Engineer: The target is a peptidase inhibitor I78 family protein from Stenotrophomonas, possibly one domain of it: MTACATPPPGNGNTPPLAAPAEAGDYNCEKADLSEYKGQQSSPELLEQARRKANARHVRVVKPGMAVTMDYRIDRLTVMLDESGRIDSISCG

The starting nanobody, numbered sequentially along the chain, is: QVQLQESGGGLVQAGGSLRLSCAASGNIDSIRTTGWYRQAPGKEREFVASITYTDRTYYADSVKGRFTISRDNAKNTVYLQMNSLKPEDTAVYYCAVSSEYSTDGRVDYDYWGQGTQVTVSS

Co-folded model of the target and the binder:
């Protein structure tokens, strides 16, 4: 798996994800996160949302960033608009 | 769209110290985690340390108590202070950055530096 899928040498190898420690029942797909749309992002707000979703990871995406199209039930993906407000927030 | 410049590597005697720097430029407002990894010849790249944008730190067991990761926000630079160096610390050290943070410090990294060689002689 690693040899065929590795990134270009200039970036080095992408480190393998550790086997996830089970964080208990994830609530990301069930949590109502709609209240965060439109709010200005901040470390405190993102952590609040992470806890509400019981996610282990938070990925913050700004306009123009490329993201992987993988789905991760333990990751909260927060899409920001140009002003830094939350445009969308969901699992994945 | 993020550029990383590692520096501070070199040749040092066992028991010595080095400080590595990882300076970030470009679209740096998206950075949530910066990490250091190392790769010795013939071995897989391994985690060394990471720091989040809120200054939480994580270390591999093999370096705890000897290495310290820190940030200087004014310079957009992350440091790895390496003390009590051993020959088994010899490797190319890479810094990397992620738009992700996590509860255990393990994330997918979006951008990697070119690496800086650290060689510890006996």
């Amino acid at each position: 798996m690693t040899a065929c899928a590795t990134p270009p040498p200039g970036n080095g190898n992408t480190p393998p994800l550790a086997a996830p420690a089970e964080a208990g029942d994830y609530n990301c797909e069930k949590a109502d996160l709609s209240e965060y749309k439109g709010q200005q992002s901040s470390p405190e707000l993102l952590e609040q949302a992470r806890r509400k979703a019981n996610a282990r990871h938070v990925r913050v995406v700004k306009p123009g960033m490329a993201v992987t199209m993988d789905y991760r039930i333990d990751r909260l993906t927060v899409m920001l608009d140009e002003s830094g407000r939350i445009d969308s927030i969901s699992c994945g | 769209q993020v550029q990383l410049q590692e520096s501070g590597g070199g040749l040092v005697q066992a028991g010595g110290s080095l400080r590595l720097s990882c300076a970030a430029s470009g679209n740096i407002d998206s950075i949530r985690t910066t990490g250091w990894y190392r790769q010795a010849p013939g071995k897989e790249r391994e985690f060394v340390a990471s720091i989040t944008y809120t200054d939480r730190t994580y270390y591999a067991d093999s370096v705890k108590g000897r290495f310290t990761i820190s940030r200087d926000n004014a310079k957009n630079t992350v440091y790895l202070q390496m003390n009590s160096l051993k020959p088994e610390d010899t490797a190319v050290y890479y810094c990397a950055v992620s738009s992700e943070y996590s509860t255990d410090g393990r994330v997918d990294y979006d951008y990697w530096g070119q690496g800086t060689q650290v060689t510890v002689s006996s």

Analyst: All structures and binding outcomes here are computed predictions, not assay measurements.

Engineer: Step 1 is D29S/E100I/D104L. The nanobody's Asp29 grazes target Lys62, and Asp104 has no steady partner. Glu100, in CDR3, hydrogen-bonds to target His57 and lies against His57, Val58 and Arg59. What is predicted for binding?

Analyst: Decline. No reliable pose emerges, so the starting design stays. Isoleucine cannot make Glu100's side-chain hydrogen bond, which may contribute.

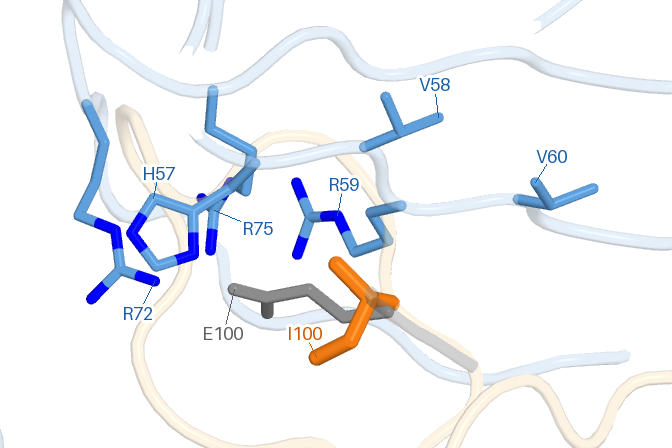
E100I overlaid on the starting pose near target His57 and Arg59, with the old side chain gray, the new one orange and target residues blue. Dashes in these pictures mark polar contacts in a single prediction; the text goes by what most predictions agree on, which may be fewer bonds.

Engineer: Step 2 is R32F/E100D/T103G. Arg32, in CDR1, rests on target Val60. Thr103 touches target Arg50 and Arg56, bonding backbone to backbone with the latter. Does predicted binding rise?

Analyst: No, it falls, and the placement is uncertain. Aspartate keeps Glu100's charge with less reach, while glycine removes Thr103's side chain and may loosen the loop.

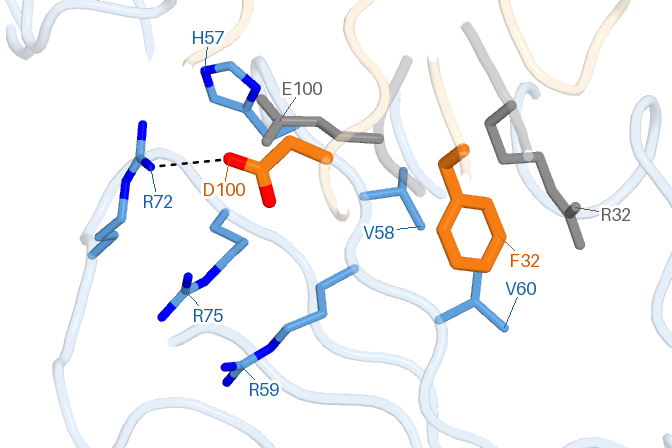
E100D and R32F with target His57, Arg59 and Val60.

Engineer: Step 3, D29E/T103R/D108E, changes positions 29 and 103 along with Asp108, which forms salt bridges to target Arg72 and Arg75 but sits near Asp70. Would that help or hurt?

Analyst: Hurt, by prediction, with no dependable pose. Arg103 would bring positive charge beside the target's Arg50 and Arg56, a plausible liability.

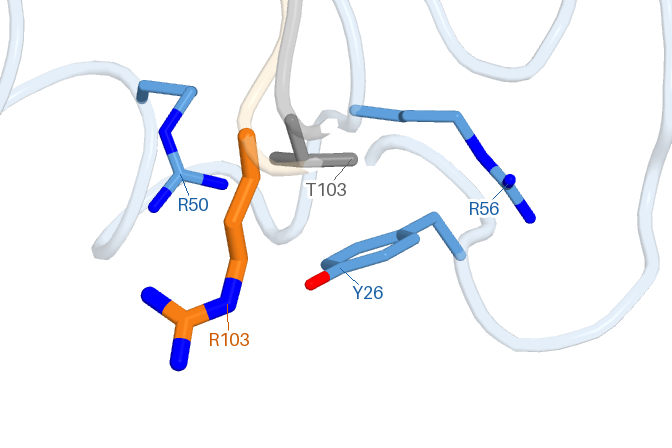
T103R with target Tyr26, Arg50 and Arg56.

Engineer: Step 4 is Y53H/E100S/S102A. Tyr53, in CDR2, leans on target Pro43, and Ser102 on target His57. What is the forecast?

Analyst: A decline, without a settled complex. Both residues meeting the target's His57 shrink, perhaps weakening their hold on it.

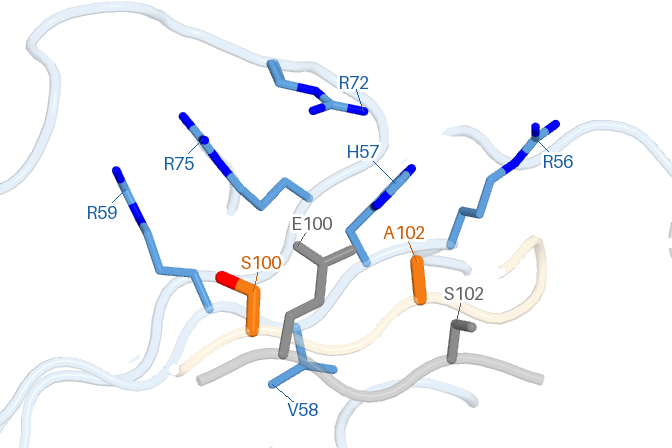
E100S and S102A around target His57.

Engineer: Step 5, R32K/Y53E/S98G, replaces the residues on target Val60 and Pro43, plus Ser98, which has no stable contact. Is binding expected to rise?

Analyst: No, it falls, and the pose is unresolved. Glutamate may be a poor partner for the target's nonpolar Pro43.

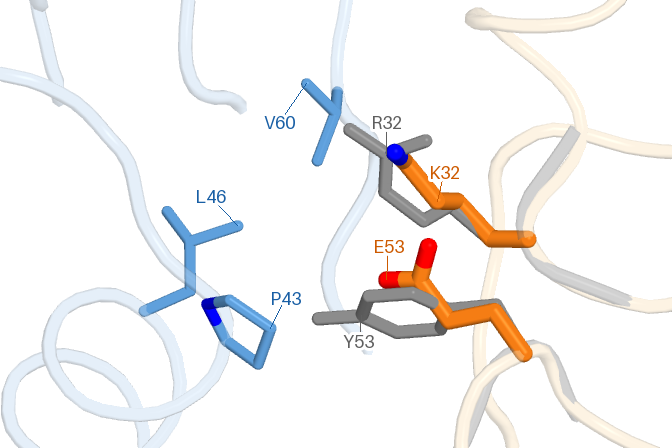
R32K and Y53E overlaid on the starting pose by target Pro43, Leu46 and Val60.

Engineer: Step 6 is S30Q/S99V/Y101I. Ser30 touches target Met65, and Ser99 pairs backbones with target Val60. Tyr101 pairs likewise with target Val58, packs against it and hydrogen-bonds to Glu47. Help or hurt?

Analyst: It is predicted to hurt, leaving no credible pose. Isoleucine keeps the backbone groups but has no hydroxyl to offer the target's Glu47.

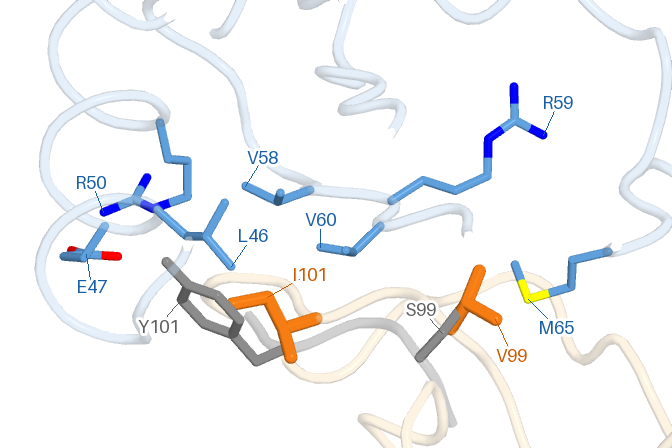
Y101I and S99V with target Glu47, Val58 and Val60.

Engineer: Step 7, Y53I/S99I/S102Y, alters the residues meeting target Pro43, Val60 and His57. A verdict on the modelled effect?

Analyst: Decline. The docking is uncertain, though a tyrosine ring might crowd the space Ser102 occupies beside the target's His57.

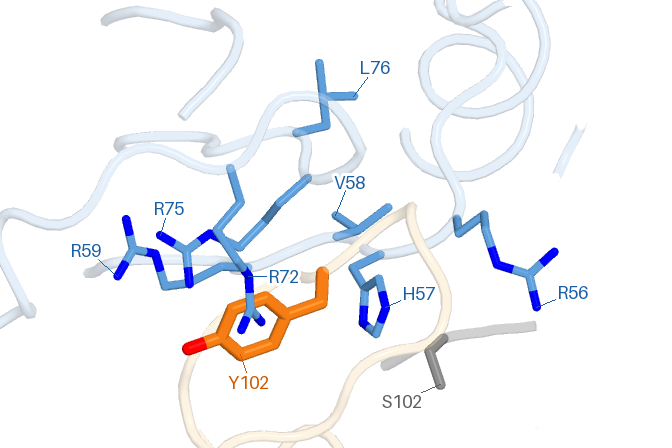
S102Y overlaid on the starting pose near target Arg56 and His57.

Engineer: Step 8, Y53F/Y101F/S102F, puts phenylalanine at the positions facing target Pro43, Glu47 and His57. Does computed binding go up?

Analyst: No, it drops, with no trustworthy pose. Losing Tyr101's hydroxyl could matter, as could the bulk at 102.

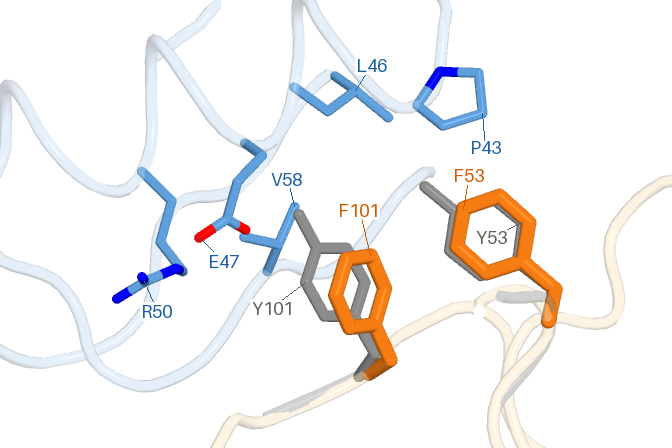
Y101F and Y53F overlaid on the starting pose near target Pro43 and Glu47.

Engineer: Step 9, R32W/E100I/S102G, changes the contact with target Val60 and both neighbors of target His57. Would it help or hurt?

Analyst: Hurt, the prediction says, and no placement is convincing. Glu100's hydrogen bond is again impossible, but tryptophan's size or glycine's flexibility could also be responsible.

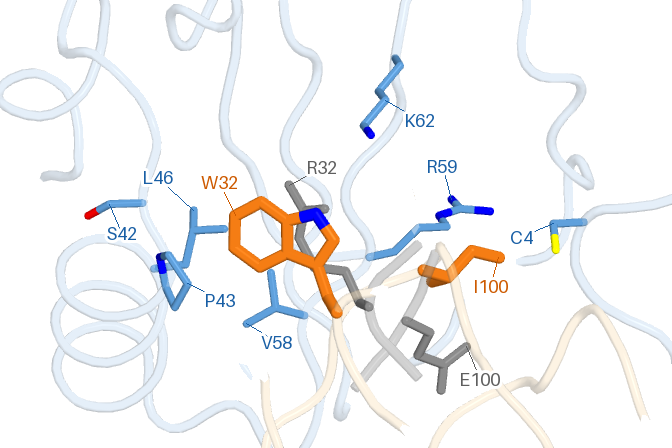
E100I and R32W with target Leu46, Val58 and Arg59.

Engineer: Step 10, Y53H/E100V/D108L, replaces the partners of target Pro43, His57 and the Arg72–Arg75 pair. What is the predicted consequence?

Analyst: Decline, with the pose in doubt. Removing two acids may suit this arginine-rich surface poorly, although neither is tested alone.

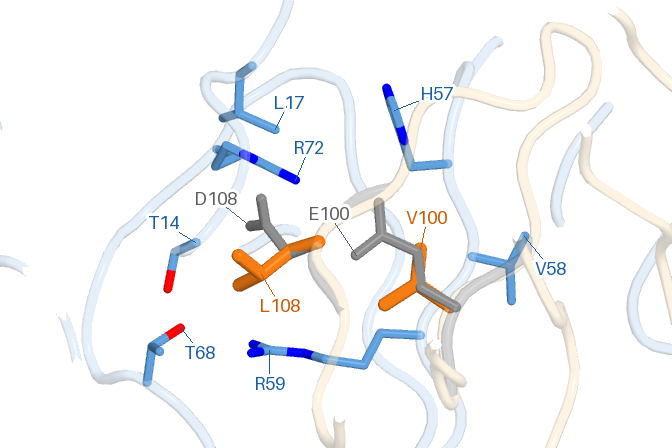
D108L and E100V overlaid on the starting pose near target His57, Arg59 and Arg72.

Engineer: Step 11 is R32P/Y101N/Y109H. Arg32 meets target Val60, Tyr101 meets Glu47 and Val58, and Tyr109 has no consistent partner. Does predicted binding rise?

Analyst: No, it falls, and no clear complex forms. Asparagine is polar but probably too short to stand in for tyrosine, and proline may distort CDR1.

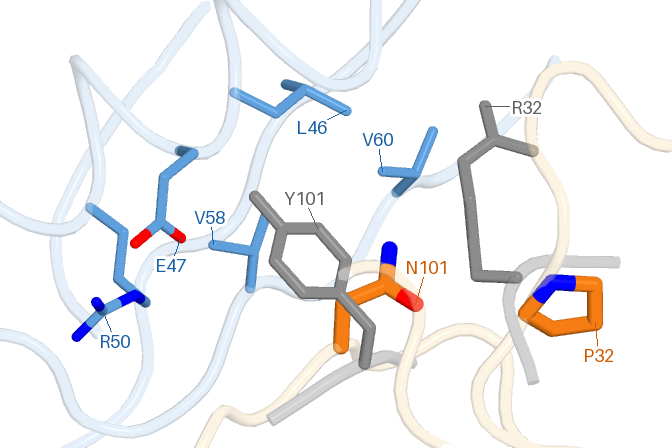
Y101N and R32P with target Glu47, Val58 and Val60.

Engineer: Step 12, S99V/E100S/T103E, changes the CDR3 stretch running along target Val60, His57 and Arg56. Help or hurt?

Analyst: Hurt, as modelled, with an uncertain pose. An acid near the target's Arg50 and Arg56 looks attractive, but any benefit fails to offset the other changes.

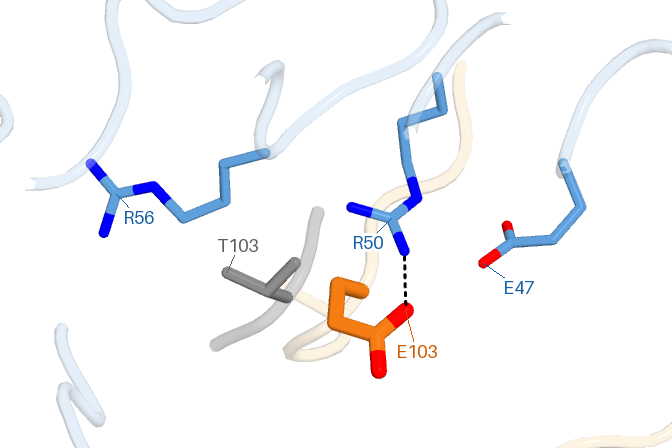
T103E with target Glu47, Arg50 and Arg56.

Engineer: Step 13 is Y53F/Y101I/V107I. The tyrosines face target Pro43 and Glu47, while Val107 brushes target Leu17. Your prediction?

Analyst: Decline, again without a reliable pose. The other two mutations are conservative, making the loss of Tyr101 the likeliest suspect. The starting nanobody remains the best design so far.

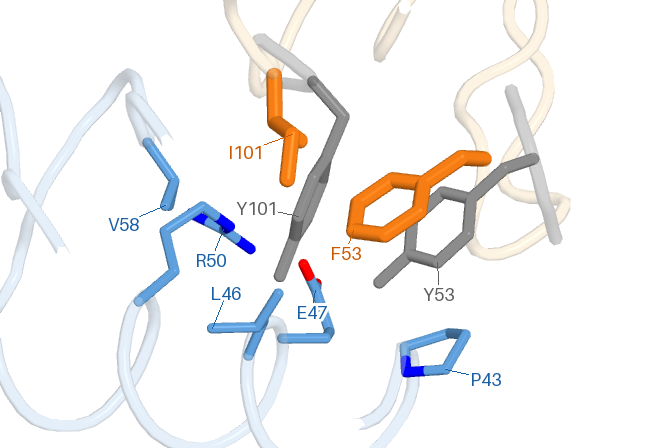
Y101I and Y53F with target Pro43, Glu47 and Val58.

Engineer: Step 14 is R32L/Y59S/D108T. Arg32 rests on target Val60, Tyr59 has no steady contact, and Asp108 bridges to target Arg72 and Arg75. Is binding expected to rise?

Analyst: Yes, it rises, and all three mutations carry forward. Leu32 covers target Val58 as well as Val60, suggesting it suits that nonpolar patch. Ser59 skims target Leu17, and Thr108 has no lasting partner, so those salt bridges appear dispensable.

The pose also shifts. Tyr53, Tyr58 and Tyr101 gain contact with target Leu46, Ala19 and Arg50, respectively, while Glu100 and Arg106 lose their hydrogen bonds to target His57. No single mutation can take the credit.

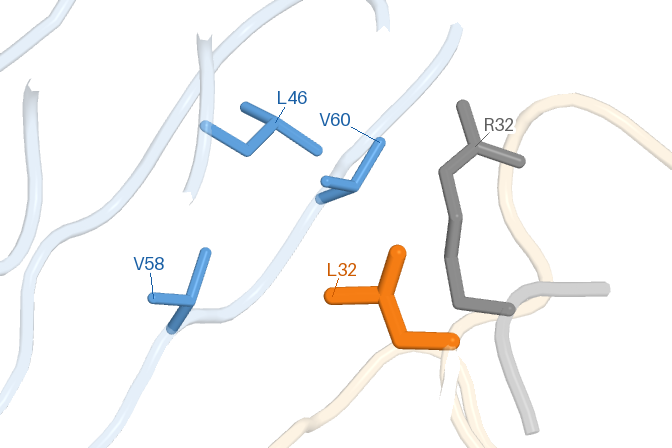
R32L with target Leu46, Val58 and Val60.

Engineer: Step 15 adds Y53I/T103V/R106T. Tyr53 now touches target Pro43 and Leu46 and hydrogen-bonds to Glu47. Thr103 sits on target Arg56, and Arg106 on Pro15. Help or hurt?

Analyst: It is predicted to help greatly, and this becomes the best design so far. Val103 keeps the backbone bond to target Arg56 and packs among Glu22, Tyr26, Arg50 and Arg56. Swapping a hydroxyl for a methyl probably suits that ring and the carbon stems of the charged residues.

Ile53 retains only target Pro43, and Thr106 stays on Pro15. Glu100 regains its bond to target His57 as Ser102 loses one, and Tyr101 adds a bond to target Glu47's backbone. Y53I also appears in step 7, so its companions evidently matter.

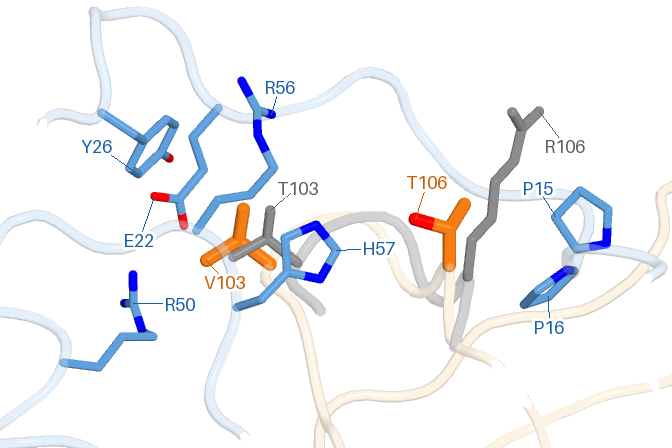
T103V and R106T with target Pro15, Glu22, Tyr26, Arg50 and Arg56.

Engineer: Step 16 is L32I/Y58H/S102R. Leu32 now nestles against target Leu46, Val58, Arg59 and Val60. Tyr58 grazes target Leu17 through Ala19, and Ser102 touches target His57. What is the predicted effect?

Analyst: A steep decline, with no dependable pose, so step 15's design stays. Arginine may be too large and positive beside the target's Arg56 and His57, or isoleucine's earlier branching may spoil the fit at 32.

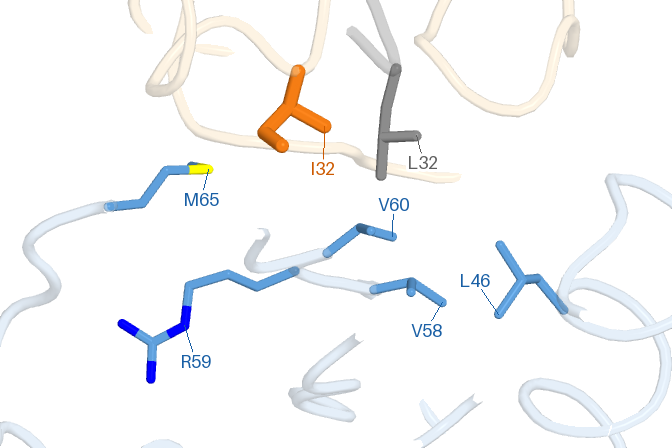
L32I with target Leu46, Val58, Arg59 and Val60.

Engineer: Step 17 is S30T/S99N/V103L. Ser30 lightly touches target Val60, Lys62 and Met65, Ser99 pairs backbones with target Val60, and Val103 sits by target Tyr26. Does computed binding rise?

Analyst: Yes, it rises, and the mutations stay. Thr30 packs against target Lys62 and Met65. Asn99 keeps the pairing, adds a side-chain bond to target Val60's backbone and touches Met65. Leu103 keeps valine's partners. Asp29 and Glu100 gain contact with target Lys62 and Val58, while Phe47 leaves target Leu17. Asparagine's extra bond, unavailable to valine or isoleucine, plausibly contributes.

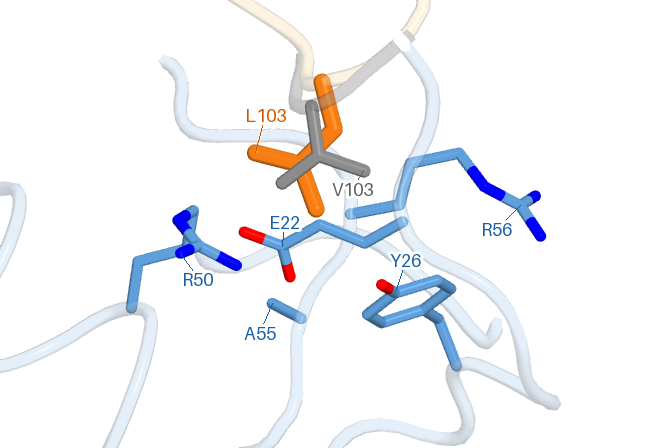
V103L with target Glu22, Tyr26, Arg50 and Arg56.

Engineer: Which design is best overall?

Analyst: Step 17's, with a confident modelled interface and far better predicted binding than the start: QVQLQESGGGLVQAGGSLRLSCAASGNIDTILTTGWYRQAPGKEREFVASITITDRTYSADSVKGRFTISRDNAKNTVYLQMNSLKPEDTAVYYCAVSNEYSLDGTVTYDYWGQGTQVTVSS

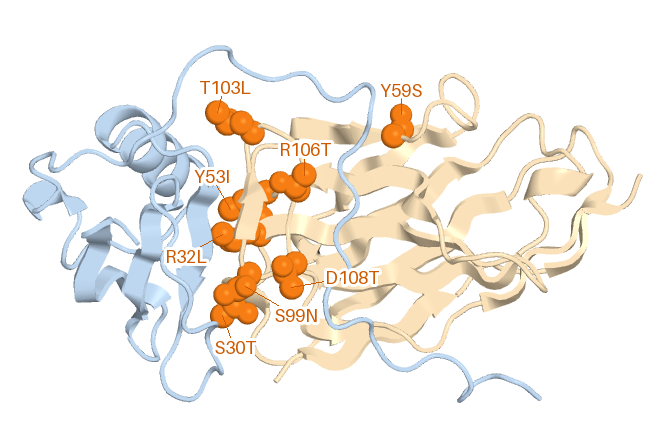
The final complex, with the target pale blue, the nanobody pale orange and side chains differing from the start as orange spheres.

Engineer: What does this target want from a binder?

Analyst: The predictions favor a CDR3 whose backbone pairs with target Val60, Val58 and Arg56 through positions 99, 101 and 103. They favor asparagine at 99, glutamate at 100 for target His57, tyrosine at 101 for target Glu47, small serine at 102, and valine or leucine at 103.

Around that core, they favor Leu32 on the target's nonpolar patch, Ile53 on target Pro43, Thr30 by target Met65 and Asp29 in a salt bridge with target Lys62. The nanobody's Tyr37, Phe47 and Tyr109 hold the target's loop from Gly12 to Pro16.

They disfavor replacing Glu100, Tyr101 or Ser102, and putting charge or glycine at 103. Every mutation comes in a group, however, so these preferences remain inferences.